# Editing a minibinder against an acetyltransferase from Stenomitos frigidus

The target is an acetyltransferase from Stenomitos frigidus, and the sequence shown may be one domain of it. The binder is a 75-residue minibinder.

Target sequence: MLLQDKRTGSLIEVVEIVDLINPAKDKISGRVQSGEEEQDKEPIAKATLVFPSGESLPRCWIDADYRETKTSGK

Starting binder sequence: SPEAMEMAMLRKRREAFKVLLEKKKEKEKAKGKDSLIVRLYEPGIAGLDEALDEGNLMKARAVAMATQQLMAENQ

Folding the sequences together gives this model.
Amino acid sequence: MLLQDKRTGSLIEVVEIVDLINPAKDKISGRVQSGEEEQDKEPIAKATLVFPSGESLPRCWIDADYRETKTSGK
Amino acid sequence: SPEAMEMAMLRKRREAFKVLLEKKKEKEKAKGKDSLIVRLYEPGIAGLDEALDEGNLMKARAVAMATQQLMAENQ
Repeated sequence: MLLQDKRTGSLIEVVEIVDLINPAKDKISGRVQSGEEEQDKEPIAKATLVFPSGESLPRCWIDADYRETKTSGK
Repeated sequence: SPEAMEMAMLRKRREAFKVLLEKKKEKEKAKGKDSLIVRLYEPGIAGLDEALDEGNLMKARAVAMATQQLMAENQ
């Protein structure tokens, strides 16, 4: 699955989809897409990532309490 | 419109994901398991709910694809 680094516009291959979806993880293991050469995986902060069309990640992938807090009547 | 049809199809996929989650939970409960990967189906589905509630087709597509990949890796 590809994401985009919103700071650079670079495409990032997500190595482990579990880390992307897990709200307890603030980073994913990603490979920066650069030409034809395969890059080494590196930790990349979710806060810098968007979908390639520019949308933010779901808040429930970043904050485990987001929907519970919002729906608590506050 | 093609966009409205795709949104409706993604809502059907969300319901299918919910059914799969319940089935996997029942299977794990029968074995005395509580795997992290199956627990992560919930934020996958919740992310799709979020994208659908926003009316954002591009986001809903991407979130559904990520959730499907999670479920496929837990086969």

Every structure and every effect described here is computed by a structure prediction model; nothing has been measured in the lab.

## 1. K59I

Would K59I be a step backward for this binder?

Result: Yes, binding is predicted to worsen, and by a large margin. The starting design remains the working design.

K59 sits in the binder's third helix. Its side chain lies against F51, E55 and P58 of the target and hydrogen-bonds to the backbone of S56. I59 keeps only F51 and E55. Isoleucine has no charge and cannot form a hydrogen bond through its side chain, which probably explains much of the loss. Nearby, the binder's P43 also loses its backbone hydrogen bond to target W61.

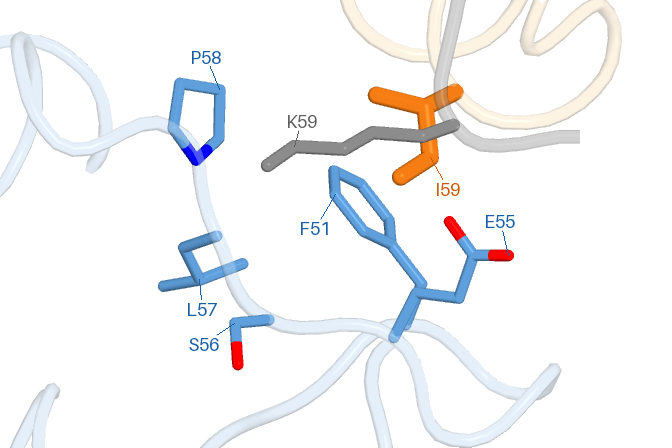
Close-up of K59I, with the old side chain in gray, the new one in orange and target residues F51, E55, S56, L57 and P58 in blue. Throughout, dashed lines are the polar contacts of just the one model drawn; only those that persist from model to model count as bonds in the text.

## 2. K29A

What happens to affinity for the target when K29A is introduced into the binder?

Result: Affinity is predicted to hold steady. The edit is not carried forward.

K29 is in the first helix and makes no lasting contact with the target. Neither does A29. Removing a long, charged side chain here takes nothing away from the modelled interface, which fits the flat outcome.

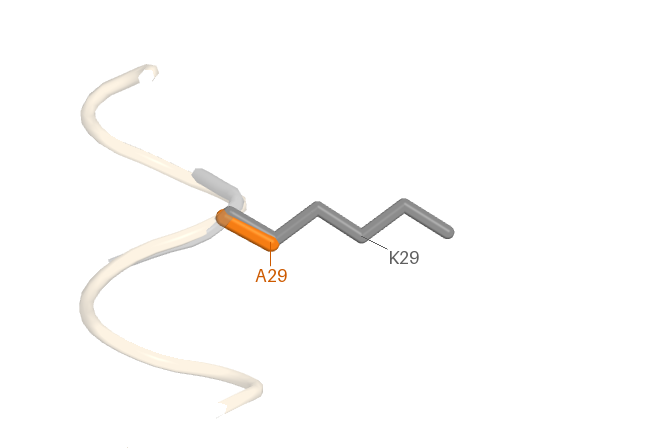
Close-up of K29A, where no target residue is close enough to be drawn.

## 3. D49E

Does D49E favour or disfavour binding to the target?

Result: It is predicted to do neither, and the working design is unchanged.

D49 is in the second helix, with no steady contact to the target. Glutamate keeps the negative charge on a slightly longer side chain, yet it finds no steady partner either. The binder's A46 does pick up a contact with target Y66, but with no visible gain in the prediction.

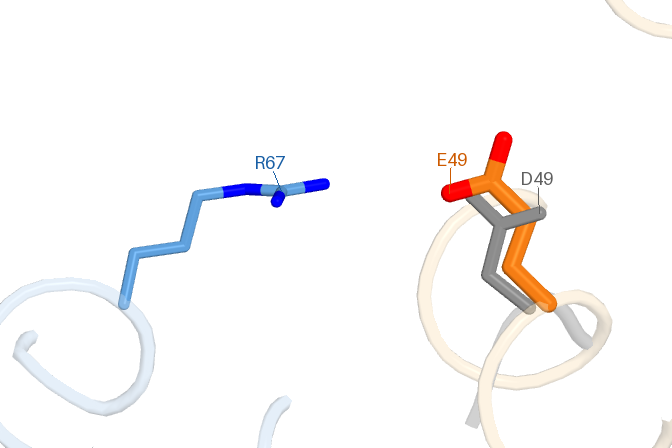
Close-up of D49E, with target residue R67 drawn.

## 4. D49N

Is it correct to say that the D49N variant outperforms the working design in binding the target?

Result: Incorrect; its predicted performance is on par. D49 stays.

This edit removes the negative charge while keeping the side chain about the same size. N49, like D49, has no steady contact with the target. Neither the charge nor the exact length of this side chain seems to matter much to the predicted binding.

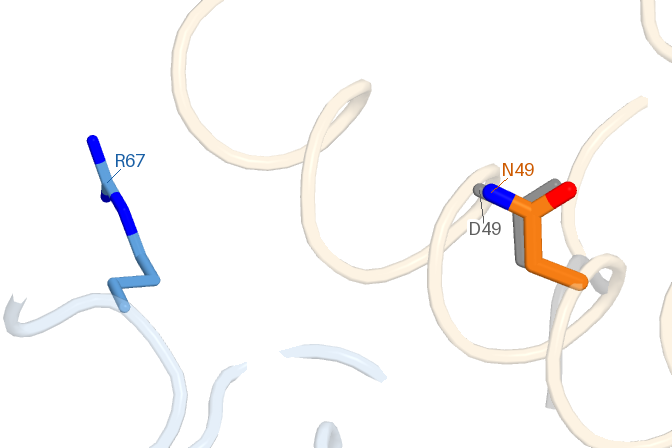
Close-up of D49N, with target residue R67 drawn.

## 5. L70V

Is the L70V variant predicted to be the better binder here?

Result: No, it is predicted to be worse. The working design keeps L70.

L70, in the third helix, rests against I17, V18 and I21, a greasy patch on a target helix. V70 touches the same three residues, so no contact is lost outright. Valine is smaller, though, and probably fills the space against them less completely.

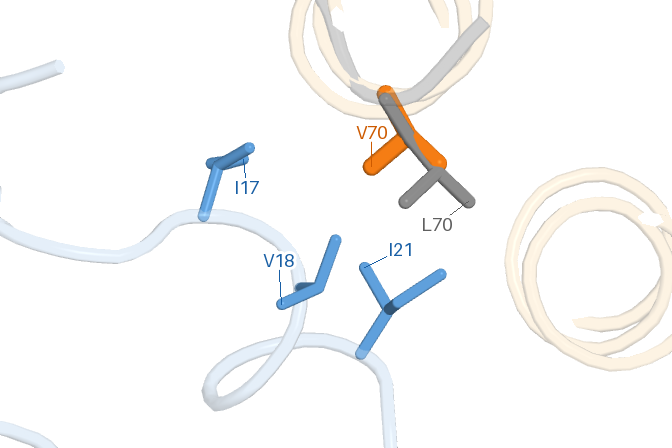
Close-up of L70V, with target residues I17, V18 and I21 drawn.

## 6. A66L

Does A66L compromise binding relative to the working design?

Result: Yes, the prediction is that it compromises it severely. A66 is retained.

A66 is in the third helix, against M1, I17 and W61 of the target. L66 meets the same three residues, so the chemistry still matches, but leucine is much bulkier and there may be too little room for it. Around it, the binder's L40 loses N22 and its L70 loses V18, which is consistent with a disturbed fit.

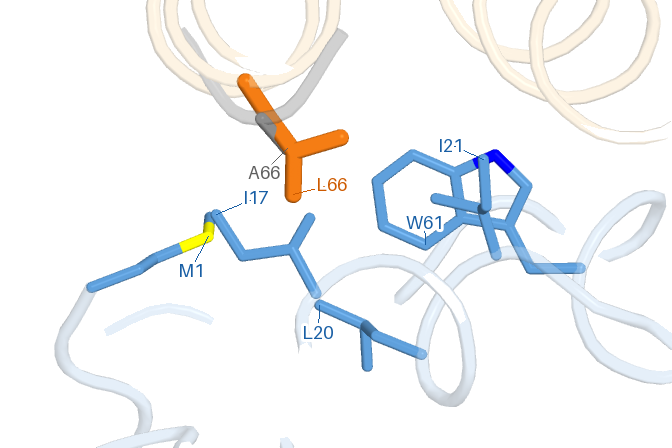
Close-up of A66L, with target residues M1, I17, L20, I21 and W61 drawn.

## 7. A66E

Would A66E be a step backward for this binder?

Result: Yes, a large one by prediction. A66 stays in the working design.

The alanine's neighbours on the target, M1, I17 and W61, are mostly hydrophobic. Glutamate brings both bulk and a negative charge, and the model cannot place the variant against the target with any confidence, so there are no new contacts to read. A charged group in such surroundings is a likely reason.

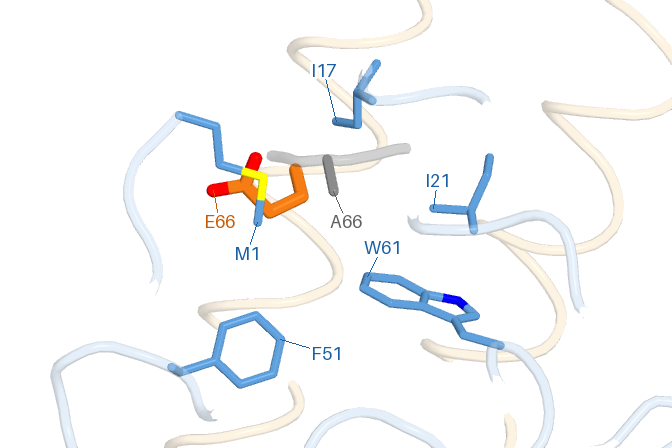
Close-up of A66E, with target residues M1, I17, I21, F51 and W61 drawn.

## 8. K59L

What happens to affinity for the target when K59L is introduced into the binder?

Result: Affinity is predicted to fall. The lysine is kept.

L59 touches F51 and E55 but gives up P58 and the side-chain hydrogen bond to the backbone of S56, the same direct losses seen with isoleucine. Leucine is likewise uncharged and unable to replace that bond. In the second helix, the binder's E50 also loses P58 and its hydrogen bond to the backbone of R59.

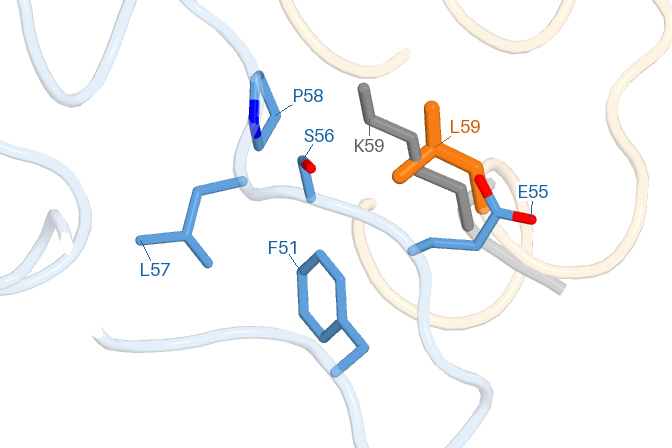
Close-up of K59L, with target residues F51, E55, S56, L57 and P58 drawn.

## 9. Q69K

Does Q69K favour or disfavour binding to the target?

Result: Neither, according to the prediction. Q69 remains.

Q69 lies in the third helix and touches I17 of the target. K69 holds the same contact. Both side chains are long and polar, so the swap from neutral to positive appears to be tolerated here.

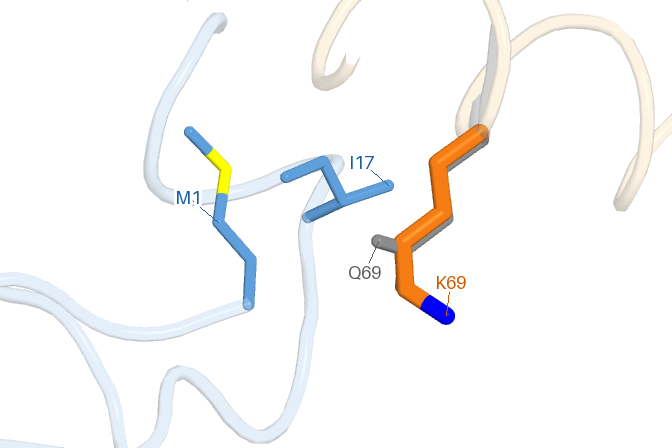
Close-up of Q69K, with target residues M1 and I17 drawn.

## 10. T67S

Is it correct to say that the T67S variant outperforms the working design in binding the target?

Result: Incorrect; it is predicted to underperform. T67 is kept.

T67, in the third helix, only grazes I21 of the target, and S67 does the same. Elsewhere the binder's E42 even gains a salt bridge with target R67. The contacts do not explain the drop.

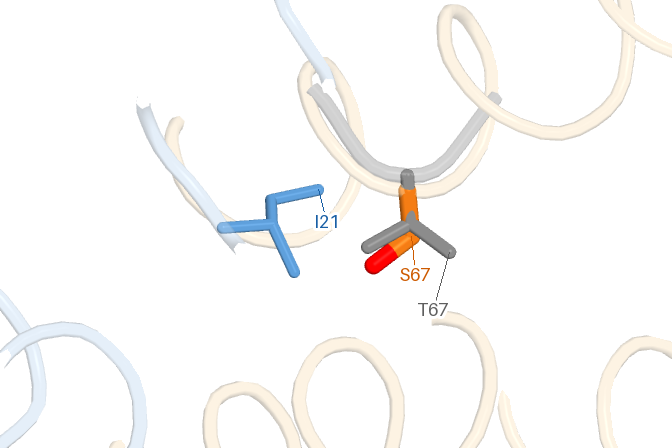
Close-up of T67S, with target residue I21 drawn.

## 11. A46V

Is the A46V variant predicted to be the better binder here?

Result: No, it is predicted to be worse, so A46 stays.

A46 is in the second helix, against C60 of the target. V46 keeps C60 and adds Y66. Its neighbours pay, however: the binder's P43 loses I21 and its E50 loses P58. The extra bulk may push this helix out of its best fit.

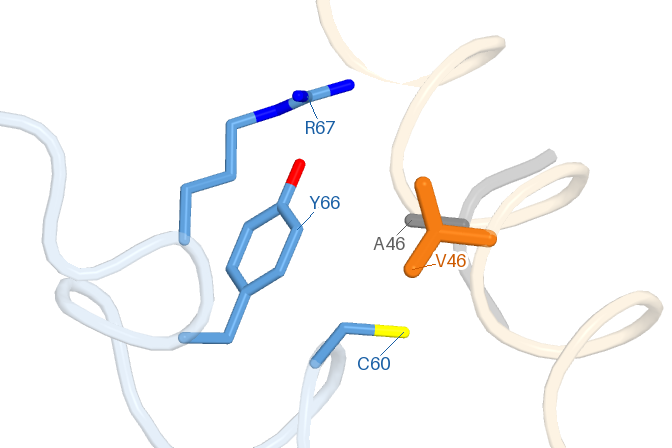
Close-up of A46V, with target residues C60, Y66 and R67 drawn.

## 12. L40I

Does L40I compromise binding relative to the working design?

Result: Yes, it is predicted to compromise it. L40 is retained.

L40, in the second helix, sits against V18 and N22 of the target. I40 trades both for I21. The binder's A66 also loses I17 and W61, while E50 gains R59. Isoleucine is as hydrophobic as leucine but differently shaped, and that shape seems to suit this spot less well.

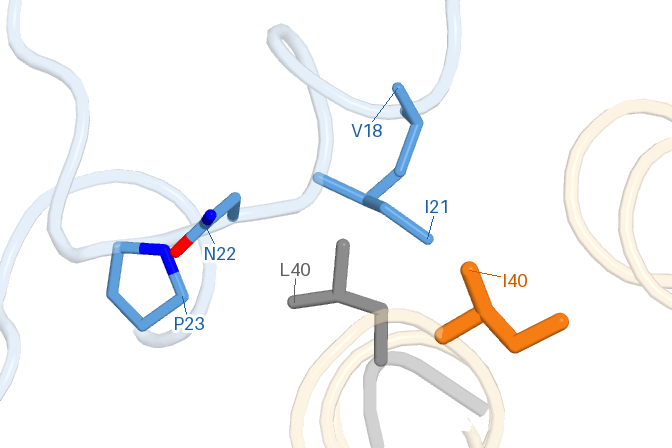
Close-up of L40I, with target residues V18, I21, N22 and P23 drawn.

## 13. L40M

Would L40M be a step backward for this binder?

Result: No, a step forward by prediction. L40M is carried forward, and the variant becomes the working design.

M40 keeps the leucine's contacts with V18 and N22 and adds I21. Methionine is longer and more flexible, which plausibly lets it cover all three. The binder's L36 also gains V18, and its E50 gains R59.

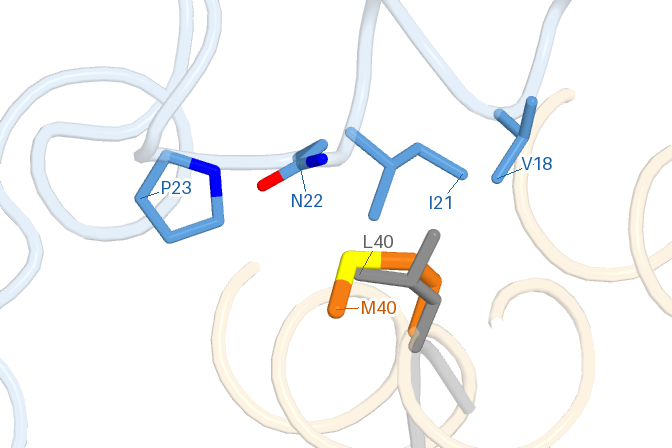
Close-up of L40M, with target residues V18, I21, N22 and P23 drawn.

## 14. I37V

What happens to affinity for the target when I37V is introduced into the binder, now carrying M40?

Result: Affinity is predicted to hold steady. I37 stays.

I37 is in the second helix, at the fringe of the interface, with only a faint touch on V18 of the target. V37 makes a firmer contact there. Both side chains are hydrophobic and close in size, so a small difference is unsurprising.

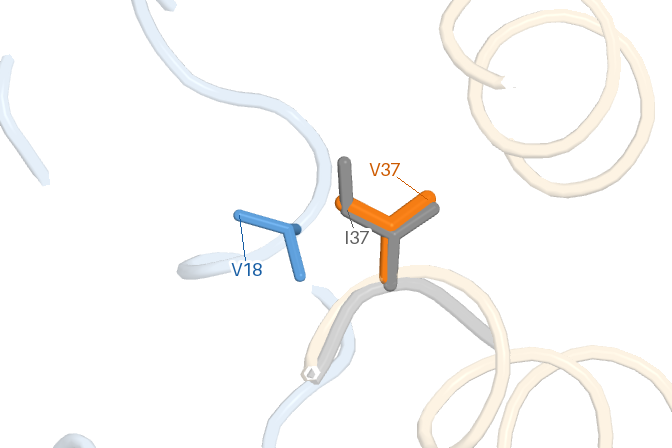
Close-up of I37V, with target residue V18 drawn.

## 15. E50G

Does E50G favour or disfavour binding to the target?

Result: It is predicted to do neither, and E50 remains.

E50, in the second helix, meets P58 and R59 of the target, and its side chain hydrogen-bonds to the backbone of R59. G50 has no side chain and loses all of this. The contacts would suggest a penalty, but none is predicted; they may contribute little overall.

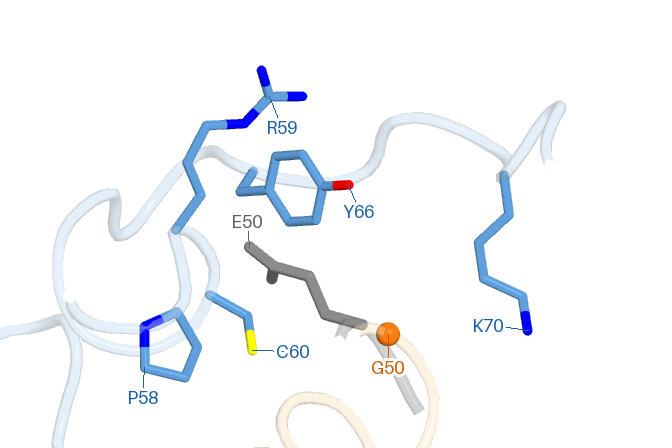
Close-up of E50G, with target residues P58, R59, C60, Y66 and K70 drawn.

## 16. L70F

Is it correct to say that the L70F variant outperforms the working design in binding the target?

Result: Incorrect; it is predicted to underperform. L70 is kept.

F70 still touches I17, V18 and I21, but the binder's L36 loses V18 and its A66 loses I17. The larger aromatic ring may crowd its surroundings. As valine is also predicted to be worse here, leucine's size looks well matched to this patch.

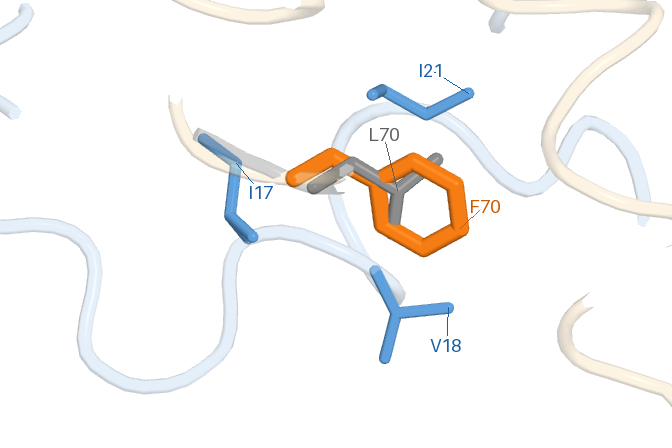
Close-up of L70F, with target residues I17, V18 and I21 drawn.

## 17. P43L

Is the P43L variant predicted to be the better binder here?

Result: Yes, it is predicted to be better. P43L joins L40M in the working design.

P43, in the second helix, touches I21 and P23 of the target, and its backbone hydrogen-bonds to W61. L43 keeps P23 and the backbone bond, and exchanges I21 for C60. Leucine's larger hydrophobic side chain may suit this spot better, even though the binder's L36 loses V18 and its A66 loses I17.

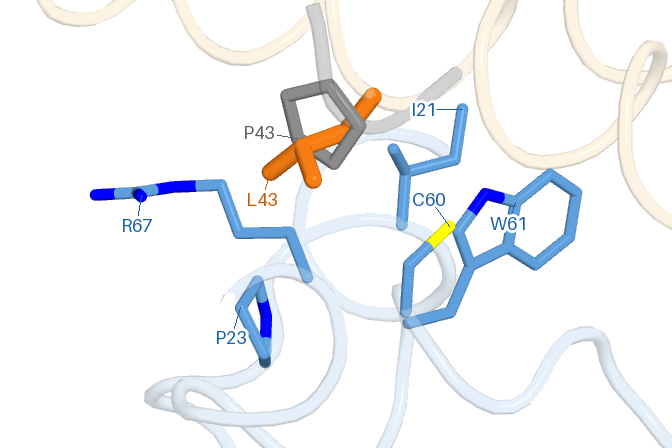
Close-up of P43L, with target residues I21, P23, C60, W61 and R67 drawn.

## What this target wants from a binder

The best design overall carries L40M and P43L, and is predicted to bind far better than the starting design.

Final binder sequence: SPEAMEMAMLRKRREAFKVLLEKKKEKEKAKGKDSLIVRMYELGIAGLDEALDEGNLMKARAVAMATQQLMAENQ

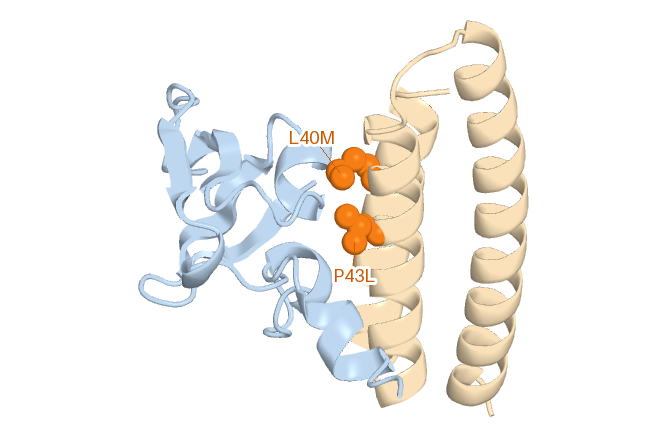
The whole final complex, with the target in pale blue, the binder in pale orange and the side chains that differ from the start as orange spheres.

The predictions favor a two-helix grip. On the binder's second helix, position 40 wants a long, flexible hydrophobic side chain: methionine spans V18, I21 and N22 of the target, while isoleucine does worse than leucine. Position 43 favors leucine over proline, beside P23 and C60. Position 46 favors alanine over the bulkier valine.

On the third helix, position 59 wants lysine, which reaches F51, E55 and P58 and hydrogen-bonds to the backbone of S56; both hydrophobic replacements are predicted to cost binding. Position 66 wants something as small as alanine beside M1 and W61, so avoid both bulk and charge there. Position 70 wants leucine against I17, V18 and I21, since a smaller and a larger side chain both fall short. Position 67 favors threonine over serine, for reasons the contacts leave open.

Other positions look forgiving. The edits tried at 29, 37, 49 and 69 change little. E50 is a useful caution: in the final model it touches P58, R59, C60 and Y66, yet removing its side chain before P43L was added made no predicted difference. A contact seen in a model is not always one that binding depends on.